A valine on a strand of the target, a DUF2917 domain-containing protein from Neisseriales, sits where both chains of the starting antibody Fv meet. The heavy chain's CDR-H3 hydrogen-bonds along that strand's backbone, while the light chain's CDR-L1 covers the valine and a nearby glutamate.

Target sequence: MNTQLSLTPNEVIRLPTGSRWECVGGIGWLTQHGQDVKLRCGFAIDITDPAGAVVEAMGGALQLRLSDSAPVAFGRLIESRRRLA

Starting design: VH: QVQLVQSGGEVKKPGASVKVSCKASGYTFTGYFISWVRQAPGQGLEWMGWIDTNSGDAKYAQKVQGRVSMTIDTHTSTANMELRSLRSDDTAVYYCAKIKGGLGVILLDKAFDVWGQGTTVTVSS VL: DVVMTQSPLSLPVTLGQPASISCRSSQSLQTPNGNNILSWFQQRPGQSPRRLIYKASNRASGVPDRFSGSGSGTDFTLKISRVEAEDVGVYYCMQVLHYPPTFGGGTKVEIK

The two are predicted to dock like this:
């Protein structure tokens, strides 16, 4: 399943526990387990905090992609050929 | 216009169950979470849980865990909350509210931007 | 759970005068970017809540400019510069940054 998000520095999101996300554009601040982590383009992170992880864009827009690693709870997108914002 | 329209009020006996519906219109239903919040007479707001309308996954407040079920029907753009084993202290107005998100992701900065009109549930013997 | 404490619990106000409502959280609501994830809601008598302020200081669409929010970290304030009759109701702060979401106990604004 291909899910992609774009967010601006003014937006704040929570990512679900048990998911894996890759930064595909920009740089993110990600907070889980009380720790702030810089998520750079080309890197991925597993969300392991039971409460999820809080994410913001640093500086400019951040683009994240849901990785195919595993939480079956995301299901599948049938016939998606474009990034969905 | 974005709206959440809830089912009508109900009177129930202790031990019964109640199901409150929340029908969405004016936006894409599966791009959001629906949160449930209740308010006992003369009291404040109490979060009960929320459901991801894309996946059907729900999380519940600890106080009602085990007695509540939240479900969705994408054909009718409707979220449902069922509360079982009703007690007199479950008497409240029950609200639904929306939060932008999907696939487990929640946009925190503009949460609870639209609320339903409320459903009064009275539990009396 | 994050405890949200509002004061005062009851706020009688003369029409045309300012009102100020305090909300304090047991944990910081500020993100690394400095965004404060705190919302204010108004509930008029017999009505559902209506969002007034998001991110501590941003007015929601359609909210009159006599409403303003300020604060950061753990201390937040909602101000009404000149109270009108339609402002009667209960005002709630809320946080959603920390799971689970939690509300303040409310502040009842009434005309004296």
């Amino acid at each position: 399943m291909n899910t992609q998000l774009s967010l601006t520095p003014n937006e704040v999101i929570r990512l679900p526990t048990g998911s894996r996300w890759e930064c595909v554009g920009g740089i993110g601040w990600l907070t889980q387990h009380g720790q702030d982590v810089k998520l750079r383009c080309g890197f991925a992170i597993d969300i392991t905090d039971p409460a999820g992880a809080v994410v913001e864009a640093m500086g400019g827009a951040l683009q994240l992609r849901l990785s195919d690693s595993a939480p079956v709870a995301f299901g599948r997108l049938i016939e998606s050929r474009r990034r969905l914002a | 216009q974005v709206q959440l329209v809830q089912s009508g009020g109900e009177v129930k006996k202790p031990g019964a169950s109640v199901k409150v519906s929340c029908k969405a219109s004016g936006y894409t239903f599966t791009g959001y979470f629906i949160s449930w919040v209740r308010q006992a007479p003369g009291q404040g707001l109490e979060w009960m849980g929320w459901i991801d309308t894309n996946s059907g996954d729900a999380k519940y407040a600890q106080k009602v865990q085990g007695r509540v079920s939240m479900t969705i029907d994408t054909h009718t753009s409707t979220a449902n909350m069922e509360l079982r084993s009703l007690r007199s202290d479950d008497t409240a107005v029950y609200y639904c509210a929306k939060i932008k998100g999907g696939l487990g992701v929640i946009l925190l900065d503009k949460a609870f931007d639209v609320w339903g009109q409320g459903t009064t549930v009275t539990v009396s013997s | 759970d994050v405890v949200m404490t509002q004061s005062p619990l009851s706020l009688p106000v003369t029409l045309g005068q300012p009102a100020s409502i305090s909300c304090r959280s047991s944990q910081s609501l500020q993100t690394p970017n400095g965004n404060n994830i705190l919302s204010w809601f108004q509930q008029r008598p017999g009505q559902s809540p209506r969002r007034l302020i998001y991110k501590a200081s941003n007015r929601a669409s359609g909210v009159p400019d006599r409403f303003s929010g300020s604060g950061s970290g753990t201390d937040f304030t909602l101000k009404i510069s000149r109270v009108e009759a339609e402002d009667v109701g209960v005002y709630y702060c809320m946080q959603v940054l920390h799971y689970p979401p939690t509300f303040g106990g409310g502040t009842k604004v009434e005309i004296k």

Numbering is sequential along each chain, not a standard antibody scheme. All structures, and all verdicts on binding, are computed rather than measured.

## Design 1: light-chain T31K

Light-chain Thr31 packs against target Val12 and Glu56 and hydrogen-bonds to the glutamate. In our computational screen, T31K is predicted to weaken binding sharply. No reliable pose emerges. Lysine could complement Glu56's charge, but may fit poorly where a compact hydroxyl-bearing residue sat.

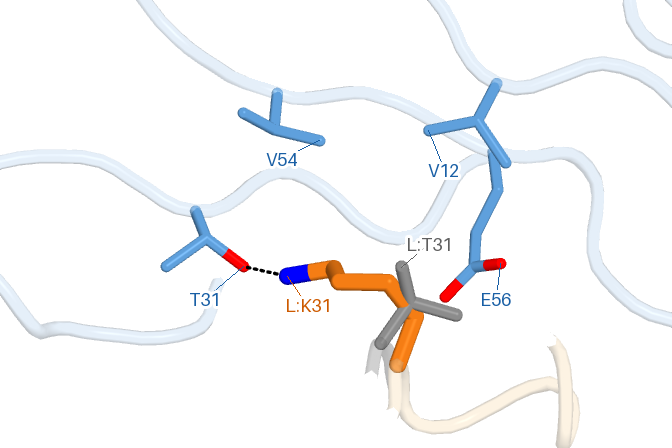
Light-chain T31K, old side chain gray and new orange, with target Val12, Val54 and Glu56 in blue. The close-ups each come from a single predicted structure, whose polar contacts are dashed; the text goes by what most predictions agree on, which may be fewer bonds.

## Design 2: heavy-chain L108V

Heavy-chain Leu108 pairs backbones with target Val12 and packs against Val12, Ile13, Arg14 and Val54. For the L108V variant, predicted binding deteriorates. The backbone bond survives, but contact with Ile13 and Val54 disappears, suggesting valine is too short.

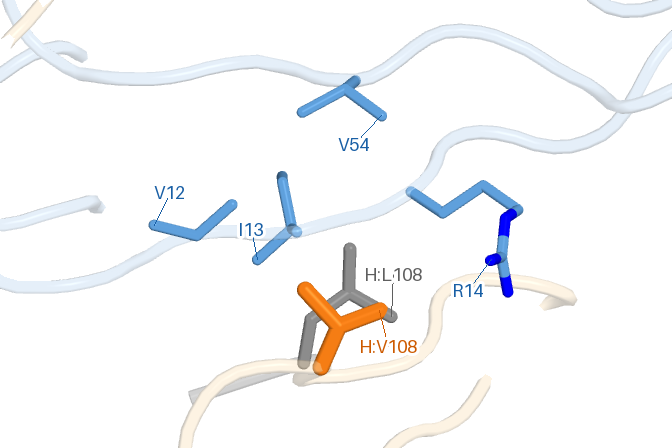
Heavy-chain L108V beside target Val12, Ile13, Arg14 and Val54.

## Design 3: heavy-chain D57T

Heavy-chain Asp57, in CDR-H2, has no lasting contact with the target. Between the best design so far and the D57T variant, the better predicted binder is the variant. Threonine makes no lasting contact either, so the interface leaves the gain unexplained. D57T is carried forward.

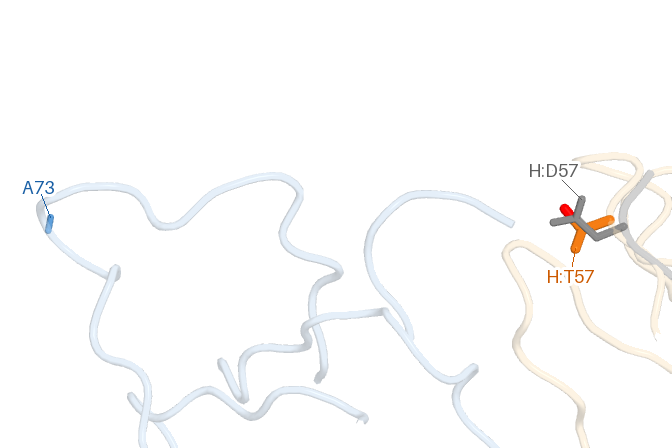
Heavy-chain D57T with target Ala73.

## Design 4: light-chain V96P

Light-chain Val96 hydrogen-bonds to target Arg14 through its backbone. V96P has little effect on predicted binding. Proline retains the bond, which presumably needs no particular side chain. Valine stays.

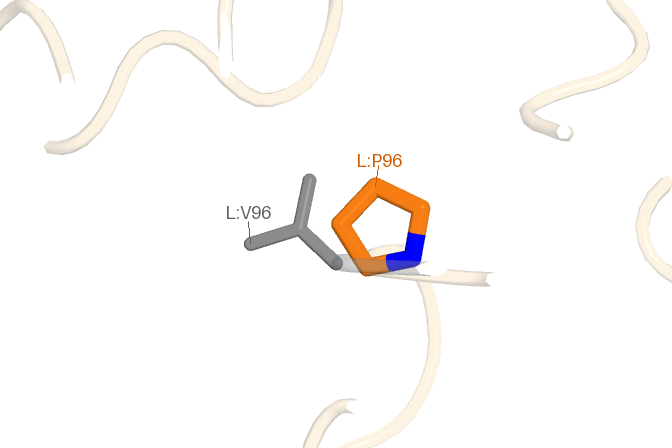
Light-chain V96P, with no target residue near enough to draw.

## Design 5: light-chain T31D

This replacement puts aspartate at light-chain Thr31, against target Val12 and Glu56. What T31D does, basically, is cut predicted binding severely. The pose again becomes uncertain. Aspartate may repel Glu56, but since both charges fare badly, losing threonine's fit and hydroxyl is the likelier shared cause.

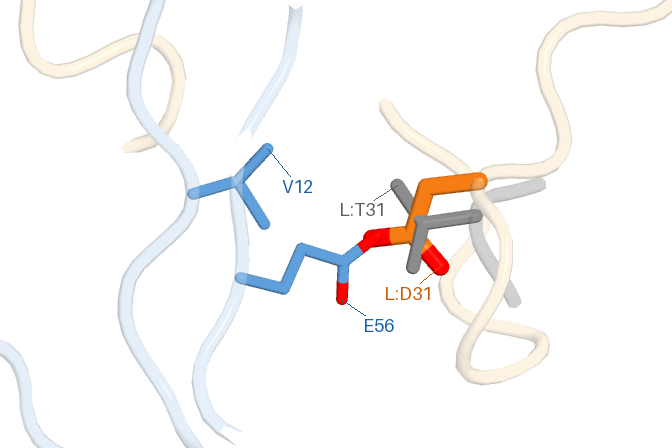
Light-chain T31D beside target Val12 and Glu56.

## Design 6: heavy-chain L103V

Heavy-chain Leu103 rests against target Met1. Our screen predicts that L103V weakens binding. Valine leaves Met1 and only grazes target Thr3 and Pro16, probably lacking the reach to pack well.

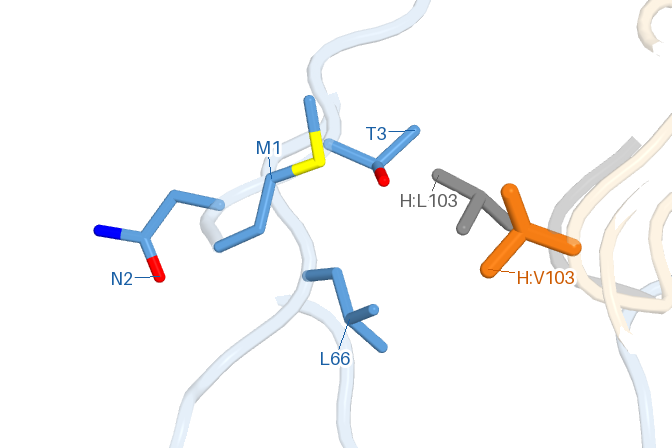
Heavy-chain L103V near target Met1, Asn2, Thr3 and Leu66.

## Design 7: heavy-chain G102N

Heavy-chain Gly102, in CDR-H3, makes no persistent target contact. For the G102N variant, computed binding improves. Asparagine adds no persistent contact; it might restrict the loop's flexibility, but that is conjecture. G102N joins D57T.

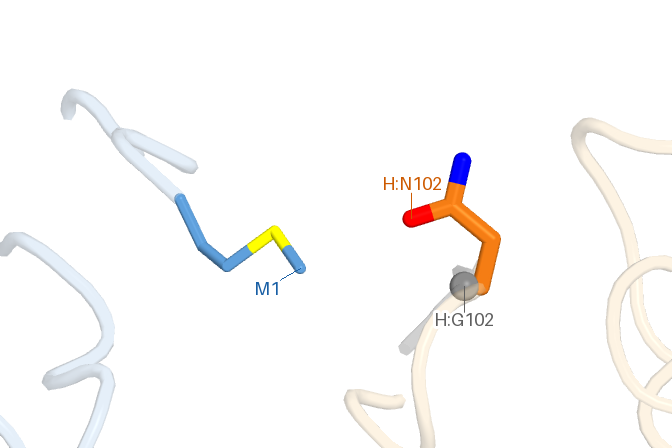
Heavy-chain G102N near target Met1.

## Design 8: heavy-chain L107Y

Heavy-chain Leu107 now lies against target Glu11. Of the best design so far and the L107Y variant, the variant is expected to bind better. Tyrosine spans target Leu7, Glu11 and Ile13, its broad ring plausibly covering more nonpolar surface. Heavy-chain Leu103 also gains contact with target Trp21, and heavy-chain Asp109 with Glu11. L107Y is kept.

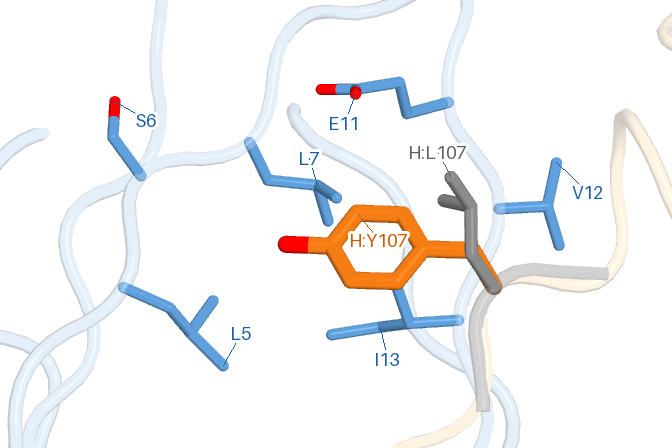
Heavy-chain L107Y among target Leu5, Leu7, Glu11 and Ile13.

## Design 9: heavy-chain L108S

Heavy-chain Leu108 currently packs against target Val12, Ile13 and Arg14. L108S greatly weakens predicted binding. Serine keeps the backbone bond but touches only Val12, and light-chain Val96 loses its bond to Arg14. A small polar side chain apparently leaves this patch underfilled.

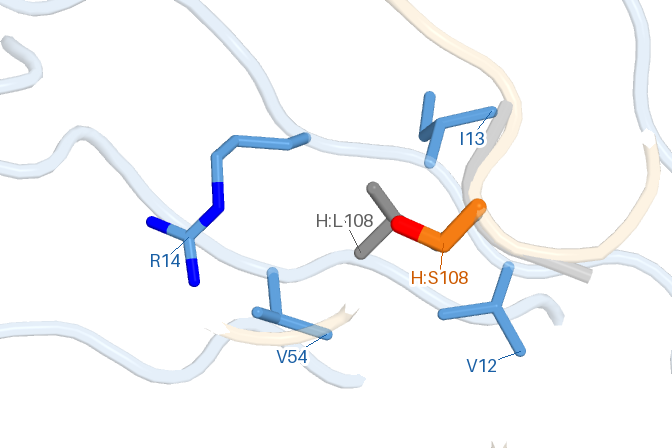
Heavy-chain L108S beside target Val12, Ile13, Arg14 and Val54.

## Design 10: light-chain N33R

Light-chain Asn33 packs against target Glu56, bonds to it through its own backbone, and hydrogen-bonds to target Ala57's backbone. N33R basically leaves modelled binding as it was. Arginine keeps the Glu56 contacts and trades the Ala57 bond for packing on target Met58, perhaps an even exchange. Asparagine stays.

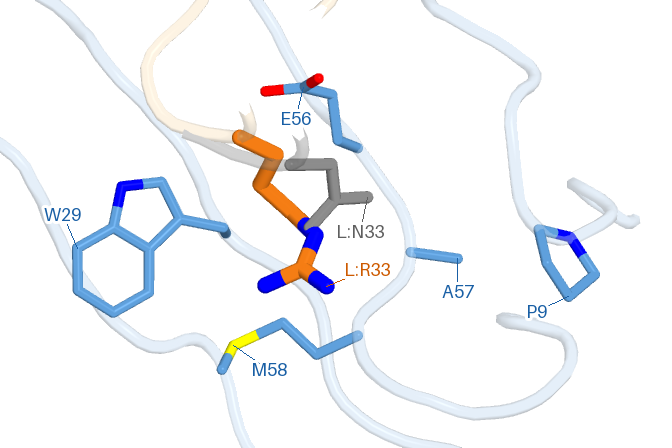
Light-chain N33R near target Glu56, Ala57 and Met58.

## Design 11: light-chain L97Y

Light-chain Leu97 touches target Val54, and its backbone bonds to target Arg14. In our screen, L97Y is predicted to leave binding about the same. Tyrosine reproduces both contacts, so its extra bulk seems to add nothing. It is not adopted.

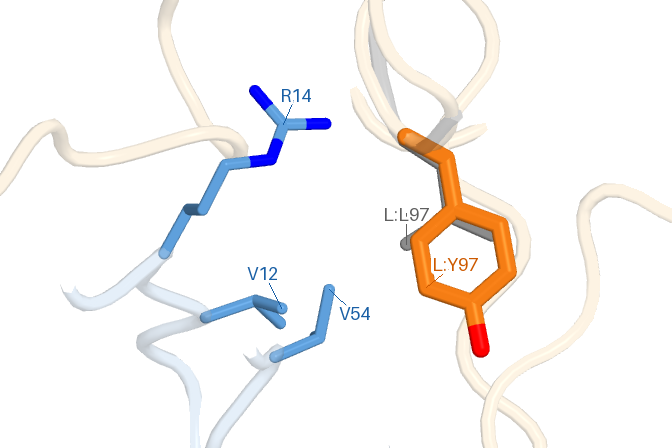
Light-chain L97Y beside target Val12, Arg14 and Val54.

## Design 12: heavy-chain I106V

Heavy-chain Ile106 pairs backbones with target Arg14. For the I106V variant, binding probably persists unchanged. The pairing holds, and light-chain Asn33 gains a bond to target Pro9's backbone. Both side chains are beta-branched, which likely suits strand-like pairing. Isoleucine remains.

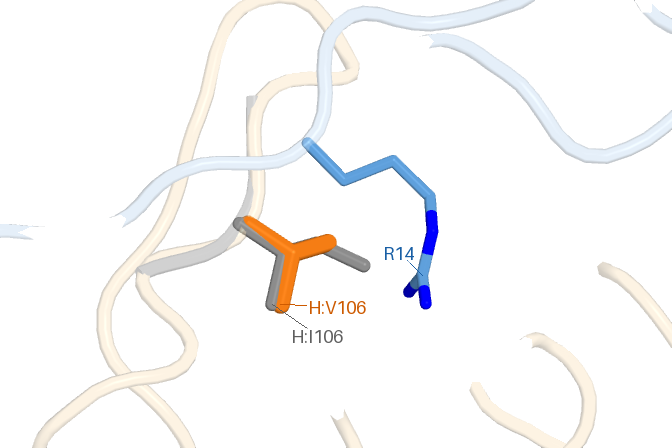
Heavy-chain I106V beside target Arg14.

## Design 13: light-chain Y99M

Light-chain Tyr99 only brushes target Arg14. Between the best design so far and the Y99M variant, neither is the clearly better predicted binder. Methionine packs against Arg14 and target Ala51, but these contacts appear peripheral. Tyrosine stays.

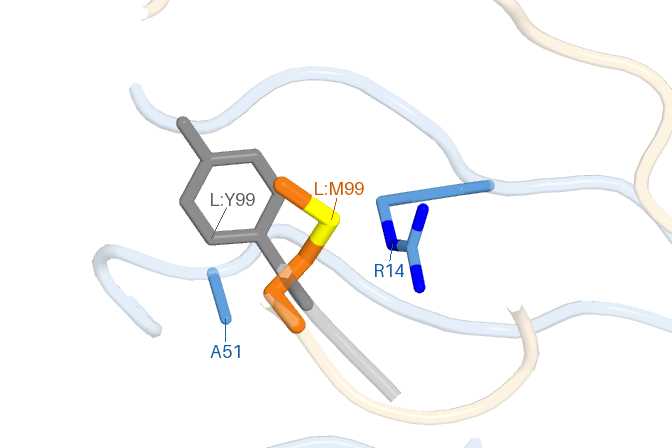
Light-chain Y99M near target Arg14 and Ala51.

## Design 14: light-chain N35Q

Light-chain Asn35 packs against target Val12 and hydrogen-bonds to target Glu56. N35Q has no appreciable effect on computed binding. Glutamine leaves Val12, touches target Asn10 and bonds to target Pro9's backbone. Either amide reaches Glu56, which may explain the tie. Asparagine remains.

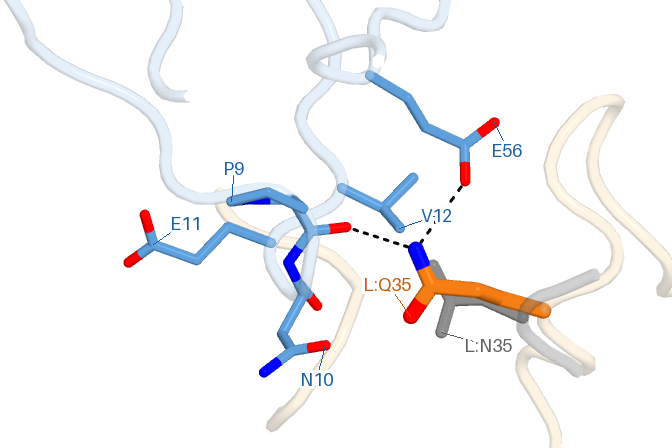
Light-chain N35Q among target Pro9, Asn10, Val12 and Glu56.

## Design 15: heavy-chain L103M

Heavy-chain Leu103 now contacts target Thr3 and Trp21. Basically, L103M leaves predicted binding where it was. Methionine keeps only Thr3, yet may offer the reach that valine lacked. Leucine is retained.

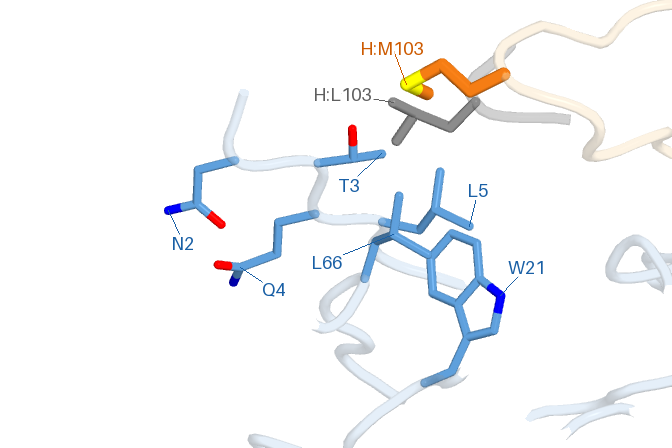
Heavy-chain L103M near target Thr3, Leu5 and Trp21.

## Design 16: light-chain Y99K

Here lysine replaces light-chain Tyr99, which skims target Arg14. Our screen predicts essentially unchanged binding for Y99K. Lysine packs against Arg14 and target Ala51, bringing like charges together. Heavy-chain Leu103 loses target Trp21, and light-chain Thr31 loses target Val12. Water may soften the repulsion at this seemingly tolerant position. Tyrosine stays.

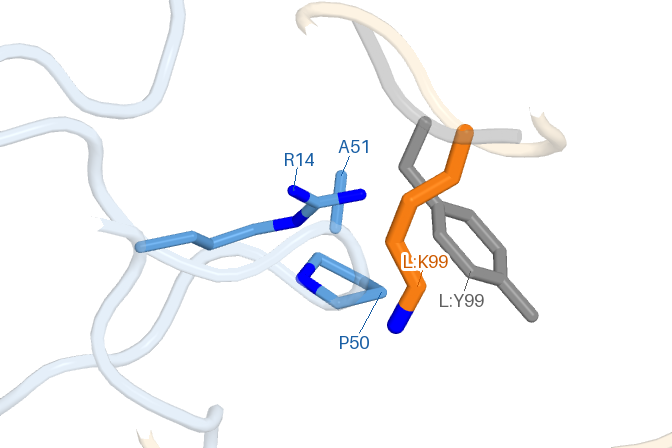
Light-chain Y99K near target Arg14, Pro50 and Ala51.

## Design 17: heavy-chain L108I

This replacement swaps heavy-chain Leu108, against target Val12, Ile13 and Arg14, for its isomer. For the L108I variant, binding probably holds level. Isoleucine keeps the backbone bond, Val12 and Ile13, exchanging Arg14 for target Val54. Heavy-chain Asp109 gains packing on Val12 as light-chain Thr31 loses it, and heavy-chain Leu103 leaves target Trp21. Unlike valine and serine, isoleucine reaches Ile13, suggesting that sufficient nonpolar bulk is what counts. Leucine stays.

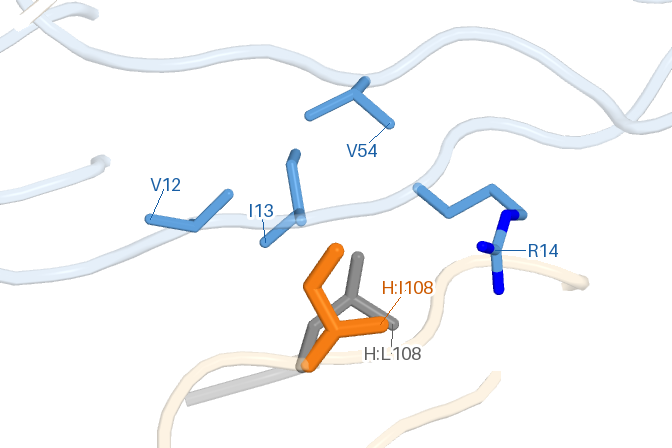
Heavy-chain L108I beside target Val12, Ile13, Arg14 and Val54.

## Design 18: light-chain I37V

Light-chain Ile37 packs against target Val12. Comparing the best design so far with the I37V variant, predictions favor neither. Valine still reaches Val12, as heavy-chain Asp109 now does, so the missing methyl group seems dispensable. Isoleucine remains.

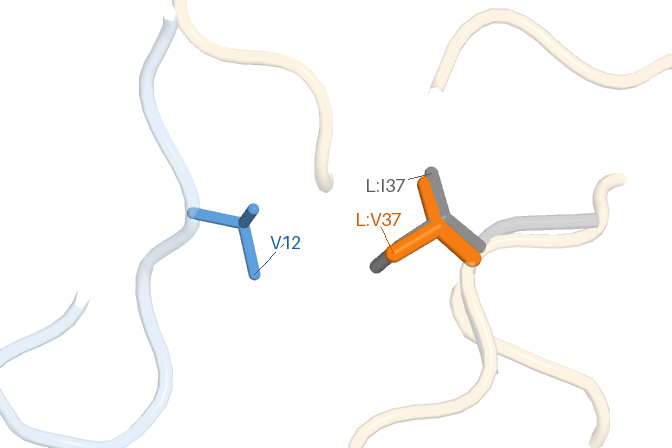
Light-chain I37V beside target Val12.

## What the target wants

The best design overall carries heavy-chain D57T+G102N+L107Y. It is predicted to bind far better than the start, with a confidently modelled interface.

Final design: VH: QVQLVQSGGEVKKPGASVKVSCKASGYTFTGYFISWVRQAPGQGLEWMGWIDTNSGTAKYAQKVQGRVSMTIDTHTSTANMELRSLRSDDTAVYYCAKIKGNLGVIYLDKAFDVWGQGTTVTVSS VL: DVVMTQSPLSLPVTLGQPASISCRSSQSLQTPNGNNILSWFQQRPGQSPRRLIYKASNRASGVPDRFSGSGSGTDFTLKISRVEAEDVGVYYCMQVLHYPPTFGGGTKVEIK

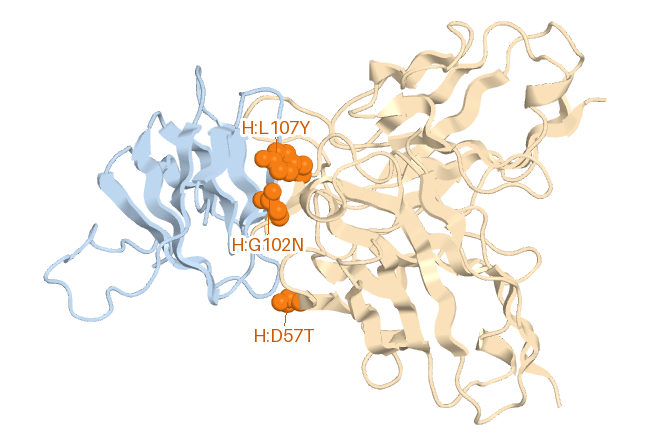
The final complex, target pale blue and binder pale orange, with changed side chains as orange spheres.

The predictions favor a CDR-H3 that pairs with the backbone of target Val12 and Arg14 while covering the neighboring nonpolar surface. On the heavy chain, that means leucine or isoleucine at 108, tyrosine at 107 across target Leu7, Glu11 and Ile13, and leucine or methionine at 103. Heavy-chain Val105, against target Leu5, Ile13, Leu15 and Trp21, and Lys100, salt-bridged to target Glu11, also sit in the final interface but are untested. Heavy-chain Thr57 and Asn102 are favored for reasons the contacts do not reveal.

On the light chain, the predictions favor threonine at 31, with an amide at 35 also bonding to target Glu56. Light-chain positions 33, 37, 96, 97 and 99, and heavy-chain 106, accept the replacements tried without clear gain. The changes to avoid, by these predictions, are a charge at light-chain 31, a shorter side chain at heavy-chain 103 or 108, and especially a small polar one at 108.